Editing a nanobody against a Clostridium DUF2004 domain-containing protein

The target was a DUF2004 domain-containing protein from Clostridium: MDNKKIINFLEECDLEDVKDKSFDKSKSIFNFTYYFDDLELESASEYANDECEEEKQSESWYYDYLLPYLTDFAMDNAEDVINDCSEEMDLNYELICYEPSEDNFEHINFLVIFSKEEIENVDDIVFSVQ

The starting nanobody, numbered sequentially like the target, was: QVQLVESGGGVVQPGRSLRLSCAASGFTISGSLAGWYRQAPGKQRELVASISADGSSTNYADSVKGRFTISRDNSKNTMYLQMNSLKPEDTAVYYCATLRIFGSRGRLSDHWGQGTQVTVSS

A model of the two together, with the target as the first chain:
């Protein structure tokens, strides 16, 4: 696998802060970040305001509505890029999304694993590169 | 409040033993992979040992194999690191951590302790 080509693909598709975490030749592993713009954050807030019966900025407003909305949005966009990269390079992938918190939700961090082989023991791989 | 709290660190002479404990509160560790990292001054953080959610599988850094043993007691919501035959190069801040990947889309929840100092010196 050509890690430089993968990095260039991800960066050209606007995934940011791409960092190579690979530890052997069998898998290419990267962290990257999806940053929300102001309109995306406002849309998430409007969704949470509309759906949540609790007060704005309550625990439920964040954890039952705002954060899941943002996470799903970022995952949808990031996975479109990762899927395109995997098809271009003829790779399997596992895409992992770090959970945001009420104190830190203006971006979503990810870890992606690429391999020509099926990817097993995902939990162990992910823990080993933290 | 969700947290991991380490205990059992201290200053010991080479060749001695310490047992670190990591207690979780506000969540249960039974569904999570768990482990210990360490960081010496001016060094990158390194994985020392990990243990699967049910305790059936363990991994160790080469530098600690045969000397350290990781274990967990899910009924006490606690994991442990038994450190035998301690060497000066084991001096570091030790952090416990848990990690769980869940949901249909691969979401990661992790928790980290604040760290406990282990110093091995004569």
């Amino acid at each position: 696998m050509d890690n430089k080509k993968i990095i260039n693909f991800l960066e050209e598709c606007d995934l940011e802060d791409v960092k190579d975490k690979s530890f052997d030749k069998s898998k290419s592993i990267f962290n990257f970040t999806y940053y929300f713009d102001d309109l995306e954050l406002e849309s998430a807030s409007e969704y949470a305001n509309d759906e949540c019966e609790e007060e704005k900025q309550s625990e439920s407003w964040y954890y039952d509505y705002l954060l899941p909305y943002l996470t799903d949005f970022a995952m949808d966009n990031a996975e479109d890029v990762i899927n395109d990269c995997s098809e271009e390079m003829d790779l399997n992938y596992e895409l992992i999304c770090y959970e945001p918190s009420e104190d830190n939700f203006e971006h979503i961090n990810f870890l992606v694993i690429f391999s020509k082989e099926e990817i097993e023991n995902v939990d162990d791989i992910v823990f080993s590169v933290q | 409040q969700v947290q991991l709290v380490e205990s059992g660190g201290g200053v010991v002479q080479p060749g001695r033993s310490l047992r670190l404990s990591c207690a979780a509160s506000g969540f249960t560790i039974s569904g999570s992979l768990a482990g210990w990292y360490r960081q010496a001054p001016g060094k990158q953080r390194e994985l020392v040992a990990s243990i699967s959610a049910d305790g059936s599988s363990t991994n160790y850094a080469d530098s600690v194999k045969g000397r350290f043993t990781i274990s967990r007691d899910n009924s006490k919501n606690t994991m442990y690191l038994q450190m035998n035959s301690l060497k000066p190069e084991d001096t570091a801040v030790y952090y416990c951590a848990t990690l769980r990947i869940f949901g249909s889309r691969g979401r990661l929840s992790d928790h980290w302790g604040q760290g406990t100092q282990v110093t091995v010196s004569s």

All structures and changes in binding were predicted by computer, and none was measured experimentally.

The first candidate combined L99Y and G106K in the nanobody's CDR3 loop. L99 had touched target V126, F127 and Q130, while G106 shared a backbone hydrogen bond with target C97. Predicted affinity decreased from the baseline, here the starting design. K106 met target I96 and formed a salt bridge with target E94, but Y99 lost target V126. Tyrosine may have been too bulky, though either edit could have been responsible.

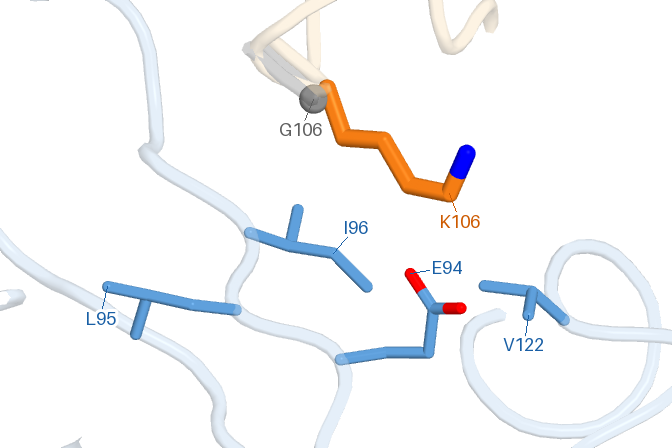
G106K is shown near target E94, I96 and V122, with the old side chain gray, the new one orange and target residues blue. Here and below, any dashes link polar atoms that lie close in one sampled model; the text goes by what most predictions agree on, which may be fewer bonds.

G106I changed only the glycine bonded to target C97. This candidate scored far below the baseline. Isoleucine kept the bond and reached target I96, which nanobody I101 no longer touched. A side chain branching so near the backbone may have fitted poorly beside the target strand.

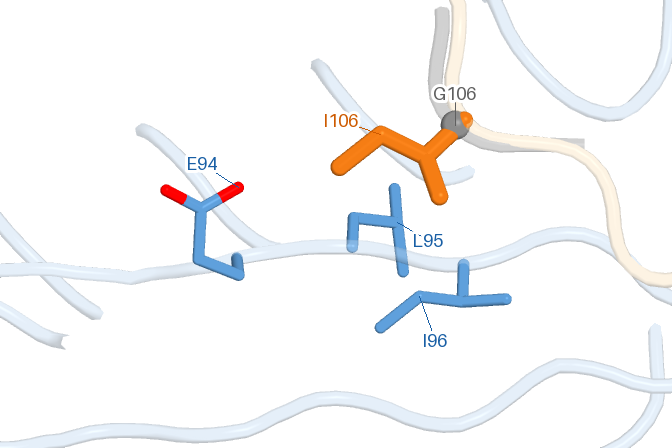
G106I is shown with target E94, L95 and I96.

D110Q removed a CDR3 charge that only grazed target Y98 and Q130. The edit was predicted to be tolerated, without gain, and was not kept. Glutamine stayed just as peripheral, which probably explained the indifference.

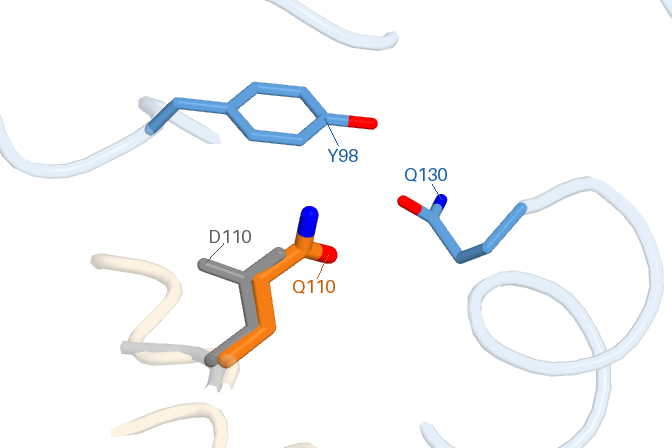
D110Q is shown with target Y98 and Q130.

F102D replaced a CDR3 ring resting against target E99. Predicted affinity decreased. Aspartate found no lasting contact, and nanobody R105 lost its salt bridges to target D76 and E79. A negative charge was plausibly repelled by this acidic surface.

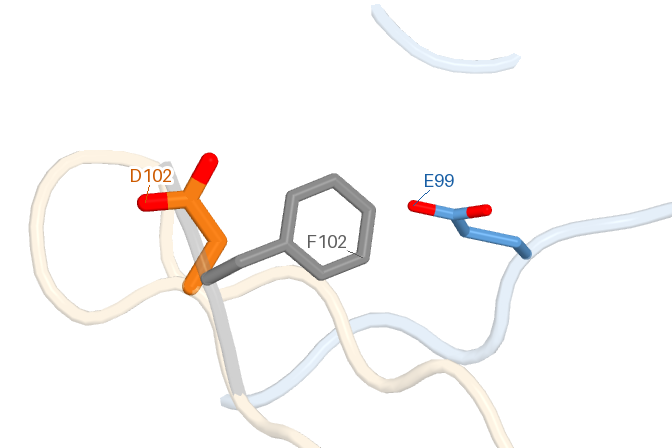
F102D is shown with target E99.

L99I reshaped the leucine touching target V126, F127 and Q130. It scored about level with the baseline, which stayed in place. Isoleucine lost target Q130 but retained both hydrophobic partners, suggesting that those mattered more here.

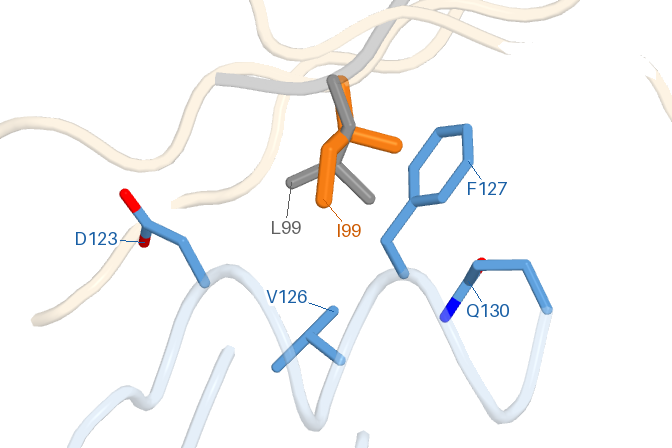
L99I is shown with target V126, F127 and Q130.

G106V put valine in place of the glycine paired with target C97. The edit was predicted to be severely damaging. Like isoleucine, valine preserved the backbone bond and touched target I96. Both branch at the first side-chain carbon, the beta carbon, again pointing to shape as the problem.

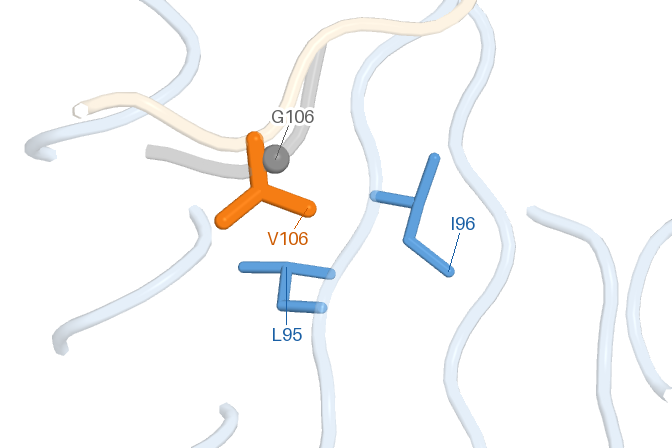
G106V is shown with target L95 and I96.

The next candidate joined S50F in CDR2 with I101N in CDR3. S50 had touched target F127, and I101 had lain against target I96, D123 and V126. Predicted affinity decreased sharply. F50 added contact with target D124, whereas N101 merely brushed target D123. Losing hydrophobic packing at 101 was a plausible cost, but the new ring's effect could not be separated from it.

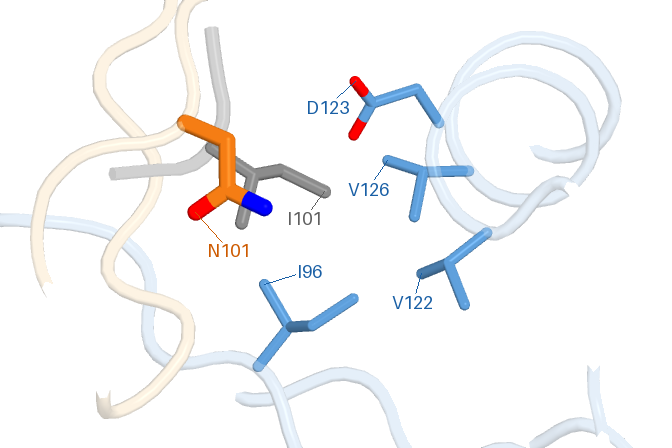
I101N is shown with target I96, D123 and V126.

I101V shortened that same isoleucine beside target I96, D123 and V126. Predicted affinity hardly moved, so I101 remained. Valine kept the first two partners and gained a backbone hydrogen bond to target D123, while nanobody L108 picked up target V126, perhaps compensating for the missing carbon.

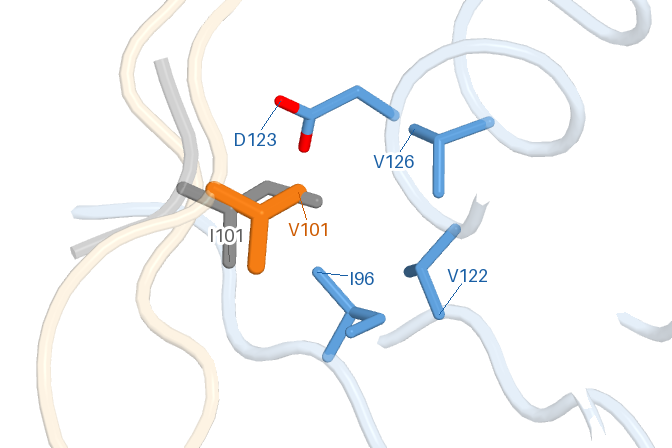
I101V is shown with target I96, D123 and V126.

G35L in CDR1 came with N59I in CDR2. The old residues had only skimmed target F127 and D124, respectively. The pair scored below the baseline. Neither new side chain settled against the target, nanobody L33 lost target D123 and D124, and nanobody Y37 lost its packing with target F127. Added bulk may have disturbed these neighbours.

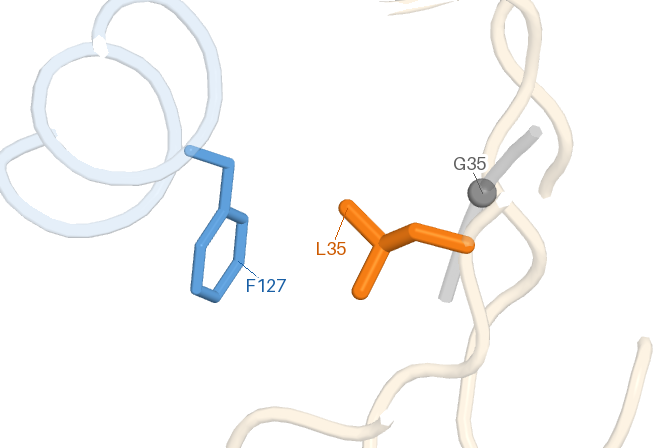
G35L is shown with target F127.

F102Y and G106L together altered the ring touching target E99 and the glycine bonded to target C97. Predicted affinity increased, and this candidate became the baseline. Y102 added a hydrogen bond to target E99, while L106 touched target I96 and kept the backbone bond. The hydroxyl likely suited the carboxylate, and leucine branches farther out than valine or isoleucine, but neither edit was tested alone. Nanobody I101 lost target I96 here too, so that loss by itself was a poor explanation for the earlier results at 106.

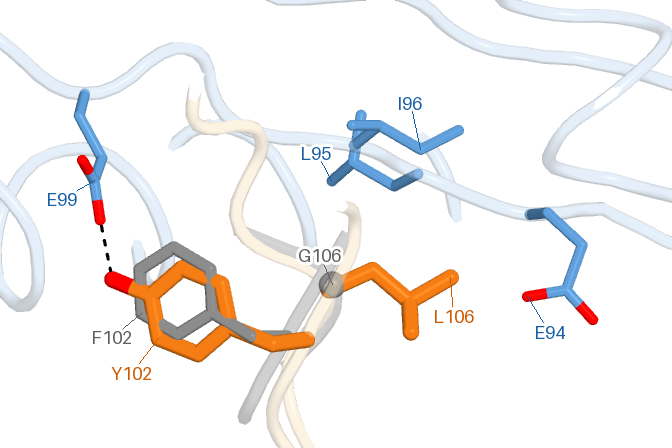
G106L and F102Y are shown with target E94, I96 and E99.

L33Y in CDR1 was then paired with L99V. L33 had contacted target D123, D124 and F127, and L99 target V126, F127 and Q130. The combination was predicted to be neutral and was set aside. Y33 added a hydrogen bond to target D124, while V99 retained only target F127. Both edits could have been harmless, or their effects could have cancelled.

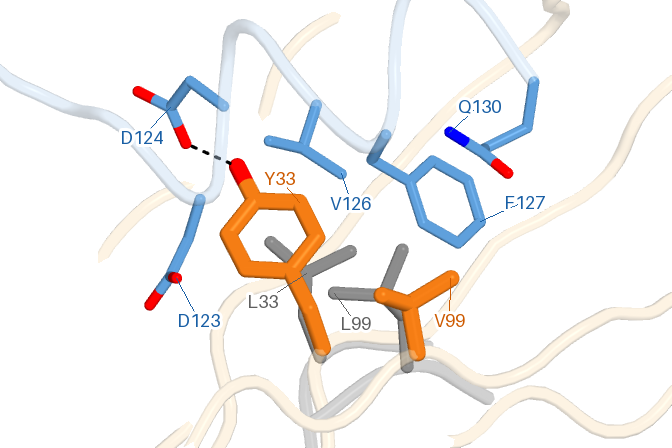
L33Y and L99V are shown with target D123, D124, V126, F127 and Q130.

D110N exchanged the aspartate at the fringe of target Y98 and Q130 for its amide. It scored about the same as the baseline and was not adopted. Asparagine hardly reached either residue, suggesting, as glutamine had, that removing the charge was insufficient.

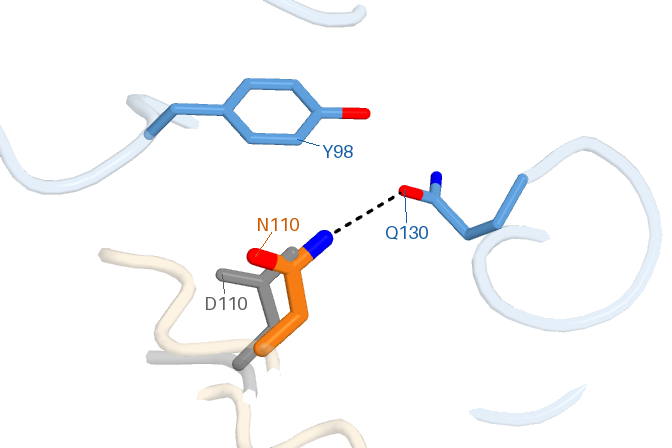
D110N is shown with target Y98 and Q130.

L106V trimmed the leucine that touched target I96 and bonded to target C97. Predicted affinity decreased. Valine made the same contacts, so they did not explain the drop, although it agreed with a penalty for beta branching here.

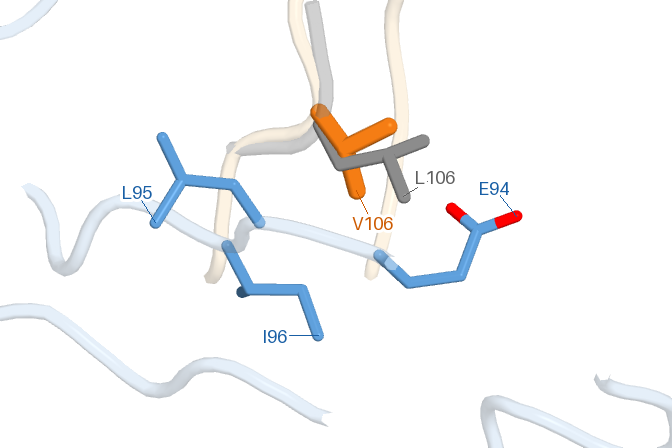
L106V is shown with target E94, L95 and I96.

L108E placed a charge in CDR3 where leucine had lain against target I96 and Y98 and made backbone hydrogen bonds with target C97 and E99. The candidate scored far below the baseline. Glutamate held no stable contact and the pose shifted: nanobody S104 now bonded to target C97, and nanobody Y102 lost target E99. An acid probably could not occupy this hydrophobic patch amid negative charges.

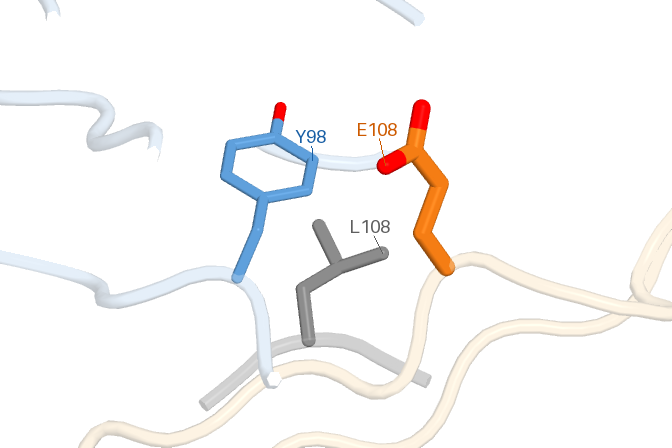
L108E is shown with target Y98, with the old binder laid onto the new pose.

D110L put a hydrophobic side chain where aspartate had scarcely reached target Y98 and Q130. The edit was predicted to be advantageous and joined the baseline. Leucine settled against target Q130, which nanobody L99 released, and nanobody Y37 gained a hydrogen bond to that residue's backbone. Nanobody I101 and L106 also reached target V122 and E94, respectively. Since neither amide had helped, nonpolar packing was the likelier cause than charge removal.

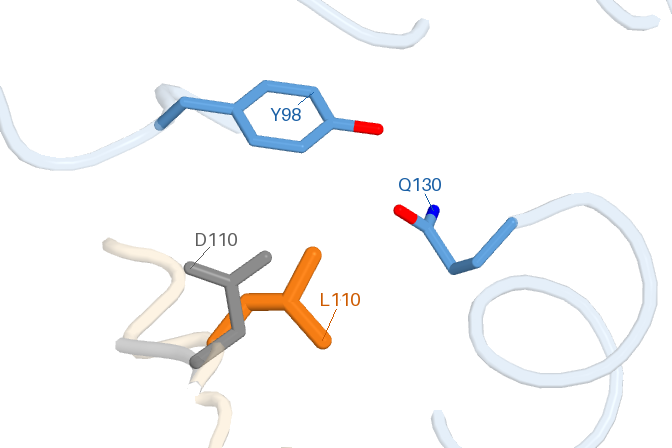
D110L is shown with target Y98 and Q130.

L33Y was tried alone, replacing the leucine against target D123, D124 and F127. It scored below the baseline. Tyrosine again hydrogen-bonded to target D124, but nanobody A97 lost target F127, nanobody I101 lost target V122, and nanobody Y37 lost its bond to target Q130. Accommodating the ring apparently cost more than its hydrogen bond returned.

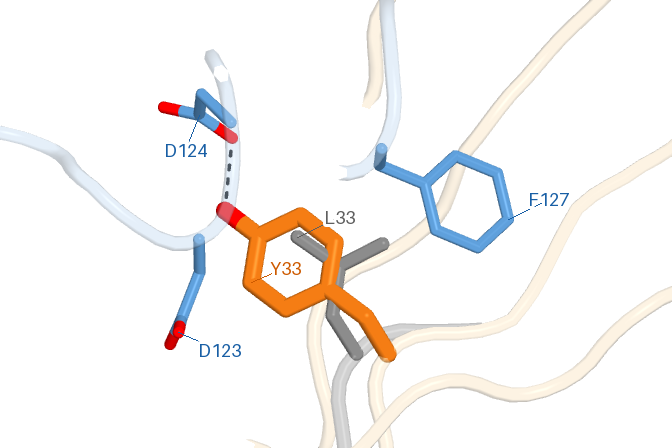
L33Y is shown with target D123, D124 and F127.

L99V was also tried alone, shortening a leucine that now touched target D123, V126 and F127. Predicted affinity increased, and the edit was kept. Valine contacted only target F127, while nanobody L108 gained target V126, so the smaller residue may have let the loop settle better. The opposing single results suggested that L33Y and L99V had cancelled earlier, though on a different baseline.

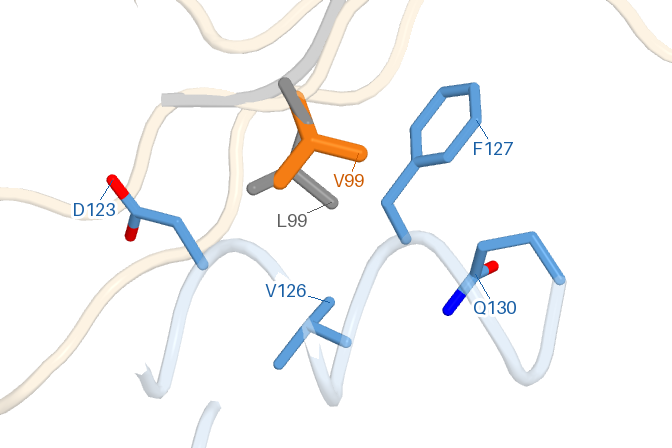
L99V is shown with target D123, V126 and F127.

The best design carried L99V, F102Y, G106L and D110L, scored far above the start, and had a confidently predicted interface: QVQLVESGGGVVQPGRSLRLSCAASGFTISGSLAGWYRQAPGKQRELVASISADGSSTNYADSVKGRFTISRDNSKNTMYLQMNSLKPEDTAVYYCATVRIYGSRLRLSLHWGQGTQVTVSS

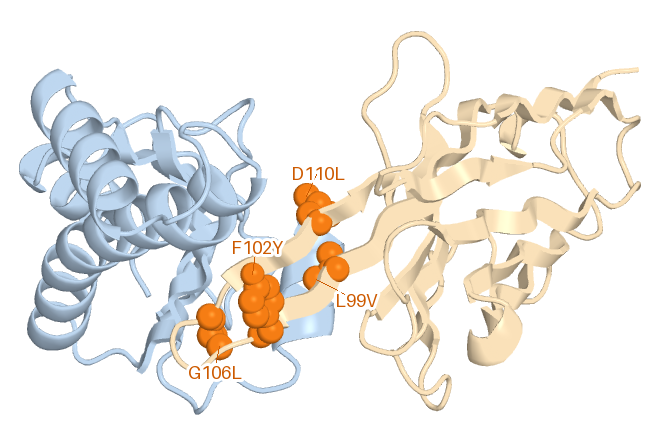
The whole final complex is shown with the target pale blue, the nanobody pale orange and the side chains that differ from the start as orange spheres.

Overall, the predictions favored a binder that surrounded target F127 with L33, Y37, L47, S50, A97 and a compact V99, and held target Q130 with Y37, R45, W112 and a nonpolar L110. Nanobody L106 and L108 paired their backbones with the target around C97 while covering target I96, and an aliphatic residue at 101 suited the nearby helix. The target's acids were met by donors and positive charges: nanobody Y102 and S109 at target E99, nanobody R105 at target D76 and E79, and nanobody R107 at target D72.

On the nanobody, the predictions disfavored acids at 102 and 108, beta-branched residues at 106, and tyrosine at 33. Extra bulk at 35, 50 or 99 and asparagine at 101 were also suspect, though only from paired edits. A new contact was no guarantee of higher predicted affinity, particularly when neighbouring residues lost theirs.